Biochemist: A loop glutamate, a negative charge among hydrophobic neighbours, marks this site on a phosphonate metabolism protein of the transferase hexapeptide repeat family, from Pseudomonadota. The binder is an antibody Fv.

The target sequence is: MALDSAFRERRCAKRVIIGHDVWIGHGAVIMPGVEIGHGAIIGANAVITKDVLPYTVVAGVPAKRLRMRFSDTVIQCLLEMAWWNWPLDKIYKALPDMQNLPIEVFIGKWKEHLK

The starting design is: VH: EVQLVESGGGLVQPGGSLRLSCAASGFDFEYSSMNWVRQAPGKGLEWVGEIKSKLQGYTTHYAESVKGRFTISRDDSKNSLYLQMNSLKTEDTAVYYCARTSLEMTMRRVRPKGLDPWGQGTTVTVSS VL: DIVMTQTPLSLSVTPGQPASISCKSSQSLLGIKDKNLLNWVLQKPGQSPQRLIYEASNRDSGVPDRFSGSGSGTDFTLKISRVEAEDVGVYYCMQYLKLRTFGQGTKLEIK

Backbone model:
């Protein structure tokens, strides 16, 4: 029935979208309709009123950009790799490297094995 | 404030060599791809080549007109880009600019934006 | 190599009048998400080049809105709705889909 579809569209228009590899601090508030980019870090008790770009650290009320986690080039590589879309077994093999390697070394090691 | 300053230009005879430098400041040079562009007197702009960042393996690409004679290198610890020019010809006479590969951040991807900023240029004259 | 062809190579314009510069590429410049990877670059007399437009139609910060870029695929146009004295210089299109190549340049002069 068409009514169910219209109701879902209205609810989706107000939803929050959160990317992969996002850290959200305790007590943070994210306003309806906001999108949080992959790899973003949301500070504790922050109030997020606008979209947060990928790999951006935000905090405060209202939240403001404190810094980028990485350079534009590193962020480009991470977004192109999109490791969160890899087969699960590949992600598990890569996890130790994600946790323990410098970001540039991780990218170099795993980007070369993609085609 | 982002700045690029070229140096090392001068007068050199055909067959000679010259090394240009580009000092970068105001951005994370080590994570940026860098370019050389030249302009012969009274002529248009000609791309010379690029060097990618460390994350992209320092890969280089050159225009056909300079392949085998020019080498682009960088020293990330000094925020410096270099152009080694060998076997120089009179047609290599030009103002040489360095320029940064520019990107735009979006929610989904980093989009290439061409070249920005450009340096002020250094003049190379290849003449007998 | 992608060849970039500009027309006209020289243009004299009365102040306050519009100007239009054409740029054609030998291959489509459509990249990821159908974005045209083209810069318009201005070199004012005695100065280094400056980017005006990226992705064929997006003005850089600080570029007056009298400048507009349009076109897609292989055919691109830079328009200046009302030319001012400070607009004098040489305008280049540059593709950045595959390496970089410039058009020949269009010299803009005031009549």

How should I read the comparisons?

Structural biologist: Every structure is a model, so take each effect on binding as predicted rather than measured. HC and LC mark the binder's heavy and light chains, each numbered sequentially. Every candidate is built on the running best and compared with it.

Biochemist: Then how does HC R108L, in CDR-H3, fare?

Structural biologist: It underperforms the starting design in silico. HC Arg108 forms a salt bridge with target Glu35, which uncharged leucine cannot do. The candidate has no reliable pose, so blaming the lost charge is an inference.

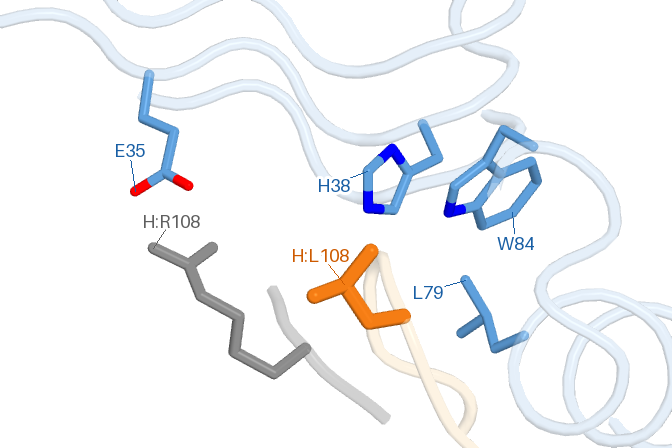
HC R108L laid onto the earlier pose, with the old side chain gray, the new one orange, and target Glu35, His38, Leu79 and Trp84 blue. These views use one predicted model apiece and draw its polar contacts as dashes; the description keeps to bonds found in a majority of the models.

Biochemist: And next door, HC M107Q?

Structural biologist: In silico, it underperforms. HC Met107 rests against target loop residues Glu35, Asp51, Val52 and Leu53. Glutamine's placement is uncertain, but its polar amide may suit the valine and leucine less well.

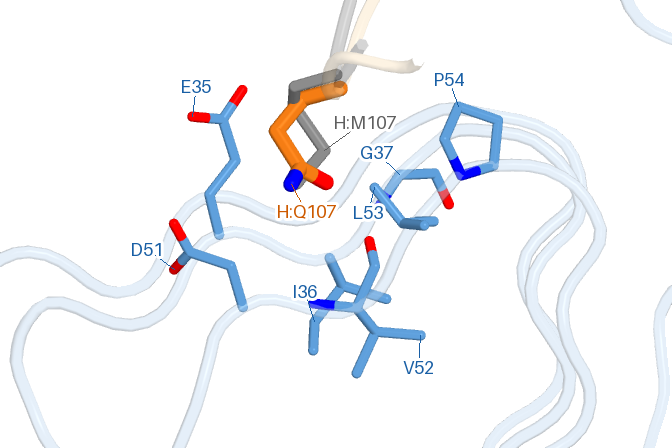
HC M107Q with target Glu35, Asp51, Val52 and Leu53.

Biochemist: What about HC L103H, in the same loop?

Structural biologist: That replacement underperforms in silico. HC Leu103 lies against Asp72 on a target helix. A flat, polar ring might fit there less comfortably, although the model cannot place it with confidence.

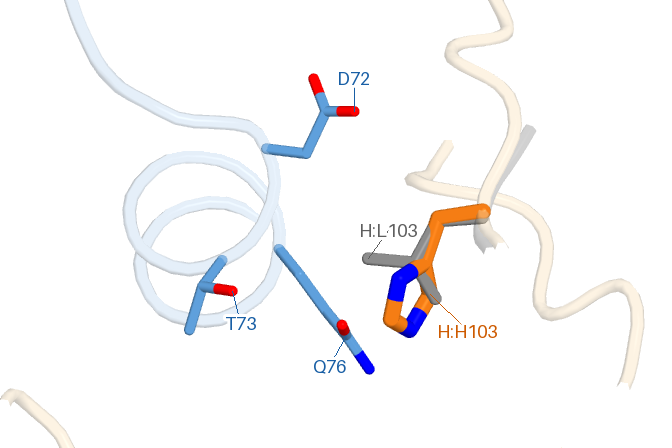
HC L103H beside target Asp72, Thr73 and Gln76.

Biochemist: How does histidine do further along CDR-H3, as HC V110H?

Structural biologist: It also underperforms in silico. HC Val110 nestles against target Ile75 and Gln76. Without a dependable new pose, I can only suggest that histidine is too large or polar for that helical surface.

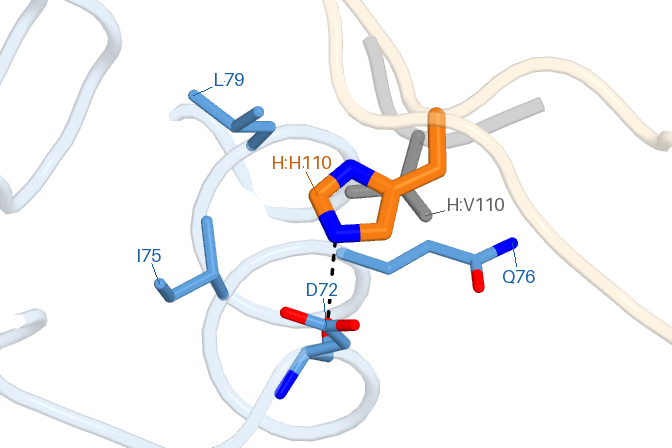
HC V110H with target Asp72, Ile75, Gln76 and Leu79.

Biochemist: And HC S32H, in CDR-H1?

Structural biologist: The running best outperforms it in silico. HC Ser32 only grazes target Thr73, and histidine's position is unresolved, so the contacts don't explain this result.

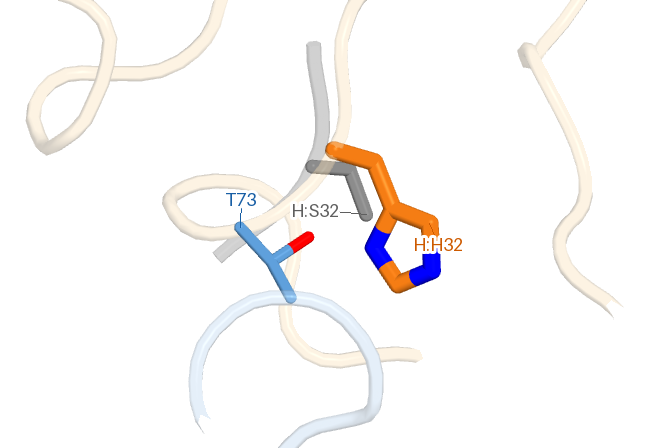
HC S32H near target Thr73.

Biochemist: Back in CDR-H3, what comes of HC T106Y?

Structural biologist: This candidate underperforms in silico. HC Thr106 brushes target Leu53 and Pro54. An aromatic ring could in principle cover such residues, but no trustworthy pose emerges, and the cause stays unclear.

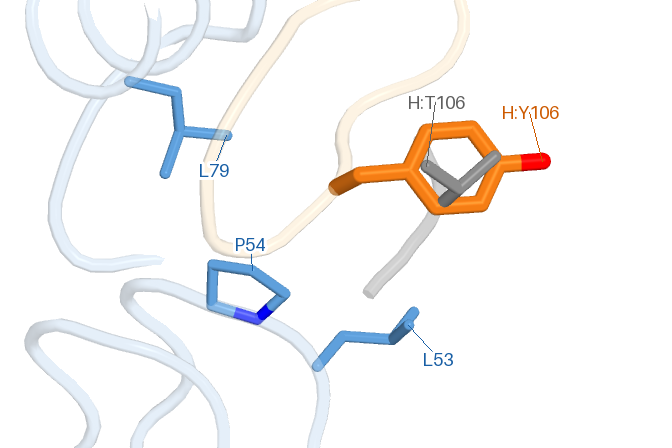
HC T106Y laid onto the earlier pose, with target Leu53, Pro54 and Leu79.

Biochemist: What about the adjacent replacement, HC M105K?

Structural biologist: It outperforms the starting design in silico and becomes the running best. HC Met105 touches target Leu53, Pro54, Met68 and Ile75. Lysine keeps the Met68 contact and lies against target Asp72, forming a salt bridge with it, while HC Val110 gains a backbone hydrogen bond to target Gln76. These gains seem to outweigh the lost hydrophobic contact and the nearby positive charge of target Arg65.

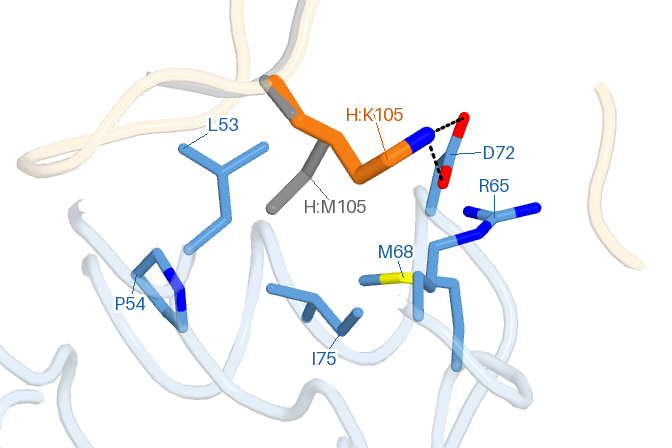
HC M105K among target Leu53, Pro54, Arg65, Met68, Asp72 and Ile75.

Biochemist: With that lysine carried forward, how does HC Y31F do in CDR-H1?

Structural biologist: It underperforms in silico. HC Tyr31 sits against target Ser71, Val74 and Glu104, hydrogen bonding to Glu104 and making a backbone hydrogen bond to target Thr73. Phenylalanine lacks the hydroxyl, which may matter in this arrangement, though its own pose is uncertain.

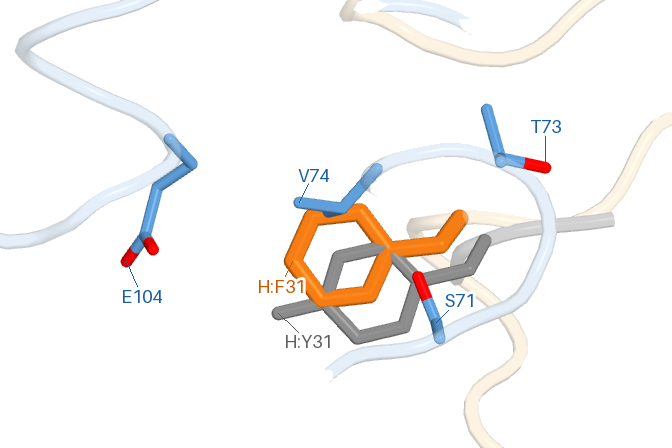
HC Y31F with target Ser71, Thr73, Val74 and Glu104.

Biochemist: And phenylalanine in CDR-H3, as HC R108F?

Structural biologist: That underperforms by a wide margin in silico. The model settles on no pose, but phenylalanine, like leucine, cannot replace arginine's charge pairing with target Glu35.

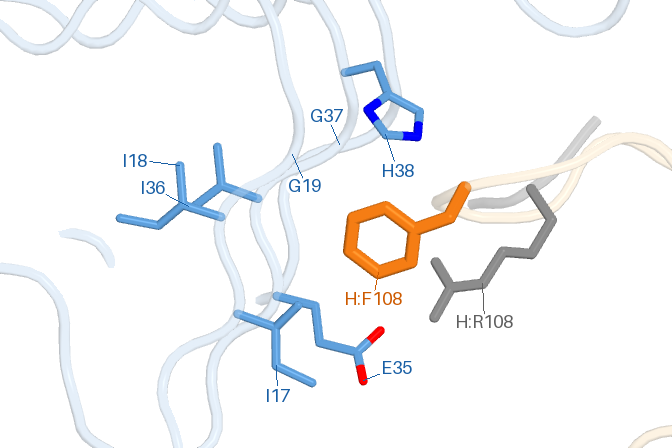
HC R108F near target Ile17, Glu35, Ile36 and His38.

Biochemist: What does HC Y31R do?

Structural biologist: In silico, it underperforms severely. Arginine might be expected to pair with target Glu104, tyrosine's hydrogen bond partner, yet no reliable pose supports that. It may give up the ring's packing and get nothing in return.

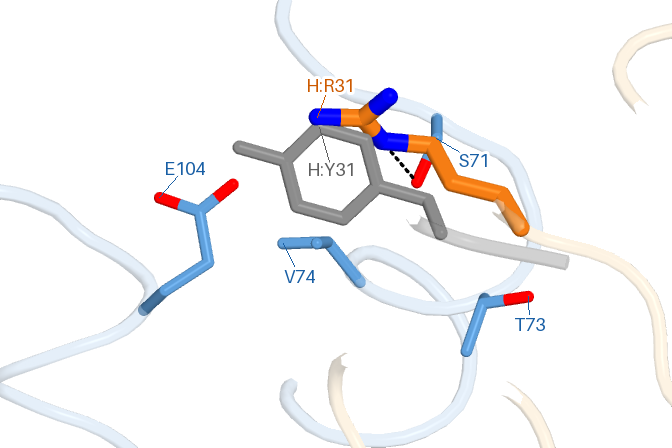
HC Y31R beside target Ser71, Thr73, Val74 and Glu104.

Biochemist: How about a small side chain, with HC R108A?

Structural biologist: The running best far outperforms it in silico. Alanine cannot bridge to target Glu35, and its pose is undetermined. With small, aliphatic and aromatic replacements all falling behind, the missing salt bridge is a likelier cause than size.

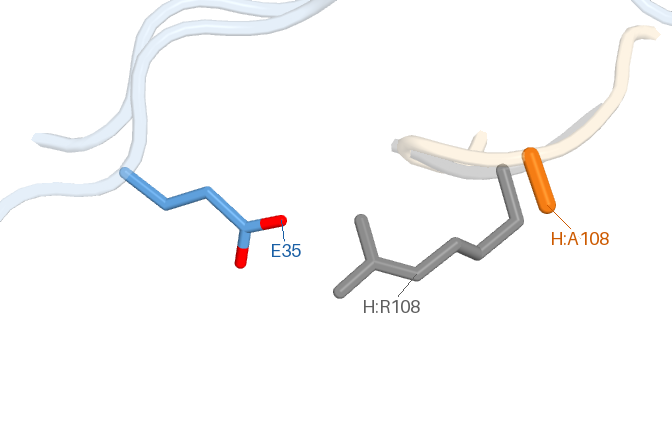
HC R108A with target Glu35.

Biochemist: And HC M107I?

Structural biologist: It underperforms heavily in silico. Isoleucine is hydrophobic but branches near the backbone, and it has no convincing placement. Taken with the glutamine result, this suggests that the surface around target Val52 and Leu53 favors methionine's combination of reach, flexibility and low polarity.

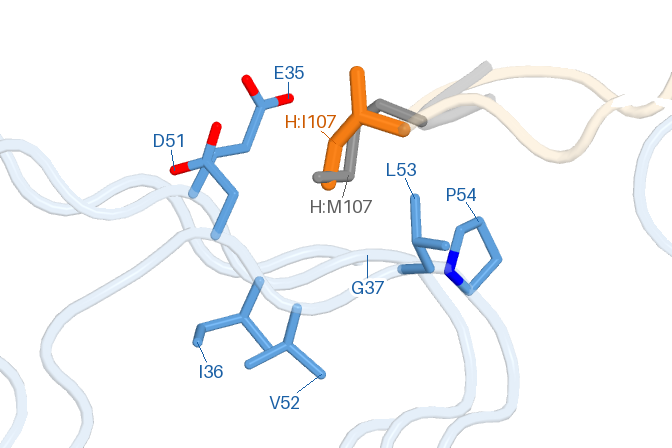
HC M107I among target Glu35, Asp51, Val52 and Leu53.

Biochemist: What happens with HC R109W, also in CDR-H3?

Structural biologist: This candidate greatly underperforms in silico. HC Arg109 makes only glancing contact with target Leu79, and tryptophan cannot be placed reliably. The contacts leave so large a drop unexplained.

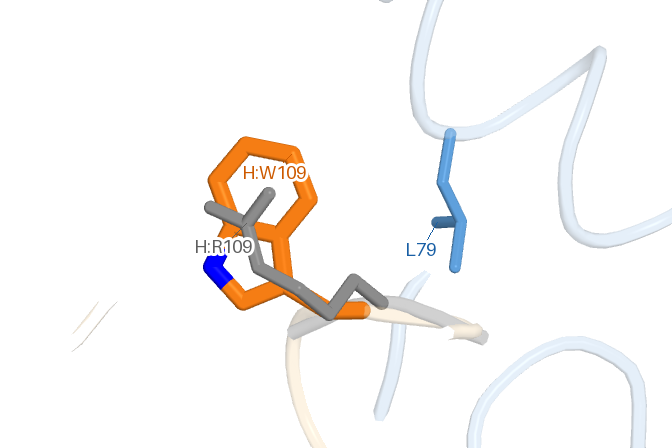
HC R109W near target Leu79.

Biochemist: How does HC Y31D compare?

Structural biologist: It outperforms the running best by a wide margin in silico and takes its place. The pose shifts, and HC Asp31 trades tyrosine's contacts for a salt bridge with Arg65 on a target strand. HC Glu30 pairs with that arginine too. HC Leu55 leaves target Val74, Glu104 and Ile107 for target Arg65 and Leu66. A negative charge probably favors this new arrangement, something neither phenylalanine nor arginine can offer.

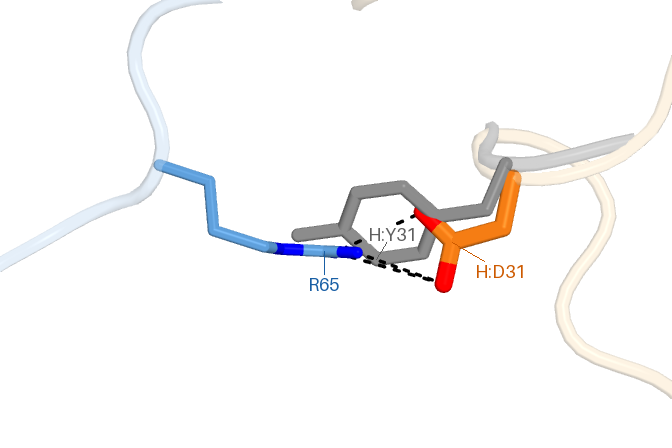
HC Y31D with target Arg65, the old binder laid onto the new pose.

Biochemist: With the aspartate and lysine both kept, what about HC Q56Y in CDR-H2?

Structural biologist: It underperforms in silico. HC Gln56 contacts target Met68 and Ser71, and hydrogen bonds to target Asp72 and the backbone of target Phe70. Tyrosine lies against Met68, Ser71 and Asp72 but makes neither bond. Its packing apparently does not compensate for the amide's polar interactions.

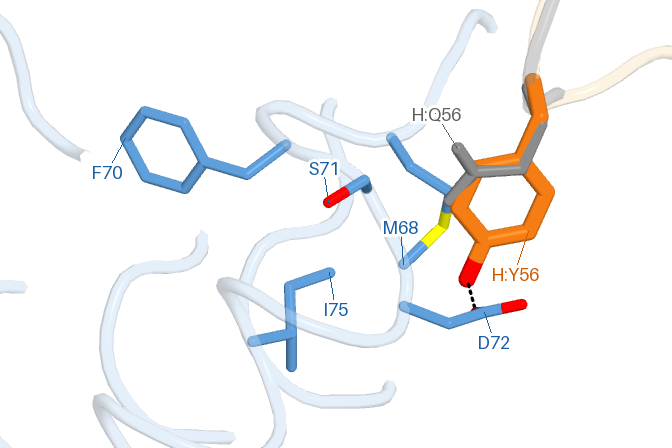
HC Q56Y with target Met68, Phe70, Ser71 and Asp72.

Biochemist: And LC G31L, in CDR-L1?

Structural biologist: In silico it outperforms the running best, and it is kept. LC Gly31 has no consistent target contact, whereas leucine settles against target helix residues Thr73, Gln76 and Cys77 and makes a backbone hydrogen bond to target Lys111. Elsewhere, HC Lys105 picks up packing with target Leu53 and Met68, and HC Val110 with target Leu79. HC Glu30 loses its salt bridge, HC Gln56 its contact with target Ser71, and HC Met107 its contact with target Asp51. Covering more of the helix plausibly outweighs those losses.

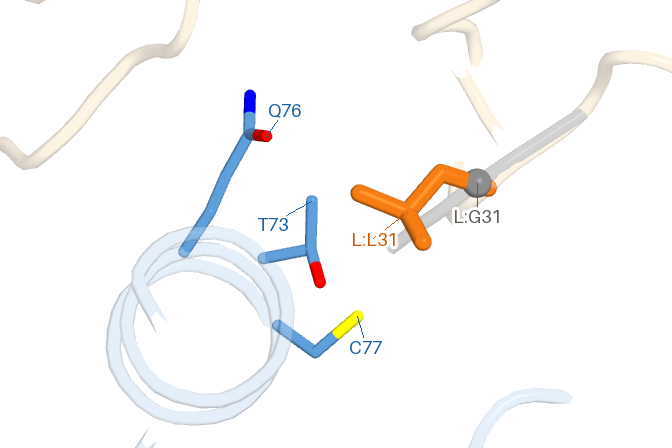
LC G31L with target Thr73, Gln76 and Cys77, the old binder laid onto the new pose.

Biochemist: Which candidate ranks highest overall?

Structural biologist: The one carrying HC M105K, HC Y31D and LC G31L. It far outperforms the starting design in silico, and its interface is predicted with confidence.

Its sequence is: VH: EVQLVESGGGLVQPGGSLRLSCAASGFDFEDSSMNWVRQAPGKGLEWVGEIKSKLQGYTTHYAESVKGRFTISRDDSKNSLYLQMNSLKTEDTAVYYCARTSLEKTMRRVRPKGLDPWGQGTTVTVSS VL: DIVMTQTPLSLSVTPGQPASISCKSSQSLLLIKDKNLLNWVLQKPGQSPQRLIYEASNRDSGVPDRFSGSGSGTDFTLKISRVEAEDVGVYYCMQYLKLRTFGQGTKLEIK

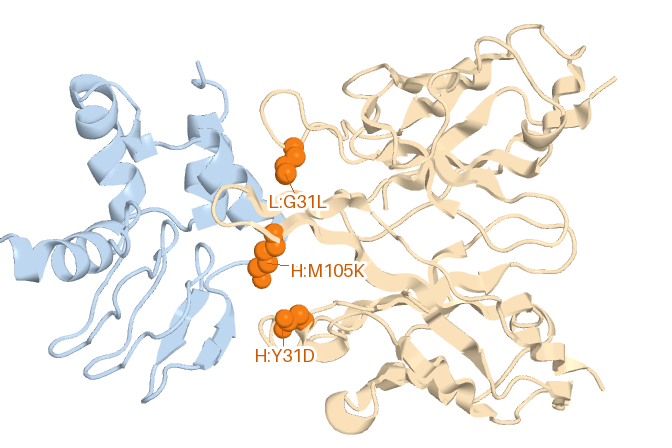
The whole final complex, with the target pale blue, the binder pale orange, and side chains that differ from the start as orange spheres.

Biochemist: So what does this target want from a binder?

Structural biologist: The predictions favor complementary charges, with HC Asp31 facing target Arg65 and HC Arg108 facing target Glu35. They also favor flexible, nonpolar HC Met107 against target Val52 and Leu53, and the amide of HC Gln56 bonding to target Phe70 and Asp72. Lysine is preferred to methionine at HC position 105, although the final model shows it lying against target Leu53 and Met68 without its earlier salt bridge.

Aliphatic side chains supply much of the remaining modeled interface. HC Leu55 follows the target strand from Arg65 to Met68, while HC Leu103, HC Val110, HC Pro112, LC Leu31 and LC Ile32 cover the helical surface. LC Lys33 pairs with target Glu80 and LC Glu55 hydrogen bonds to target Gln76, though no candidate tests either.

The predictions disfavor nonpolar replacements for HC Arg108, glutamine or isoleucine for HC Met107, and phenylalanine or arginine at HC position 31. They also argue against adding rings for bulk, since every one tried in the HC loops underperforms in silico.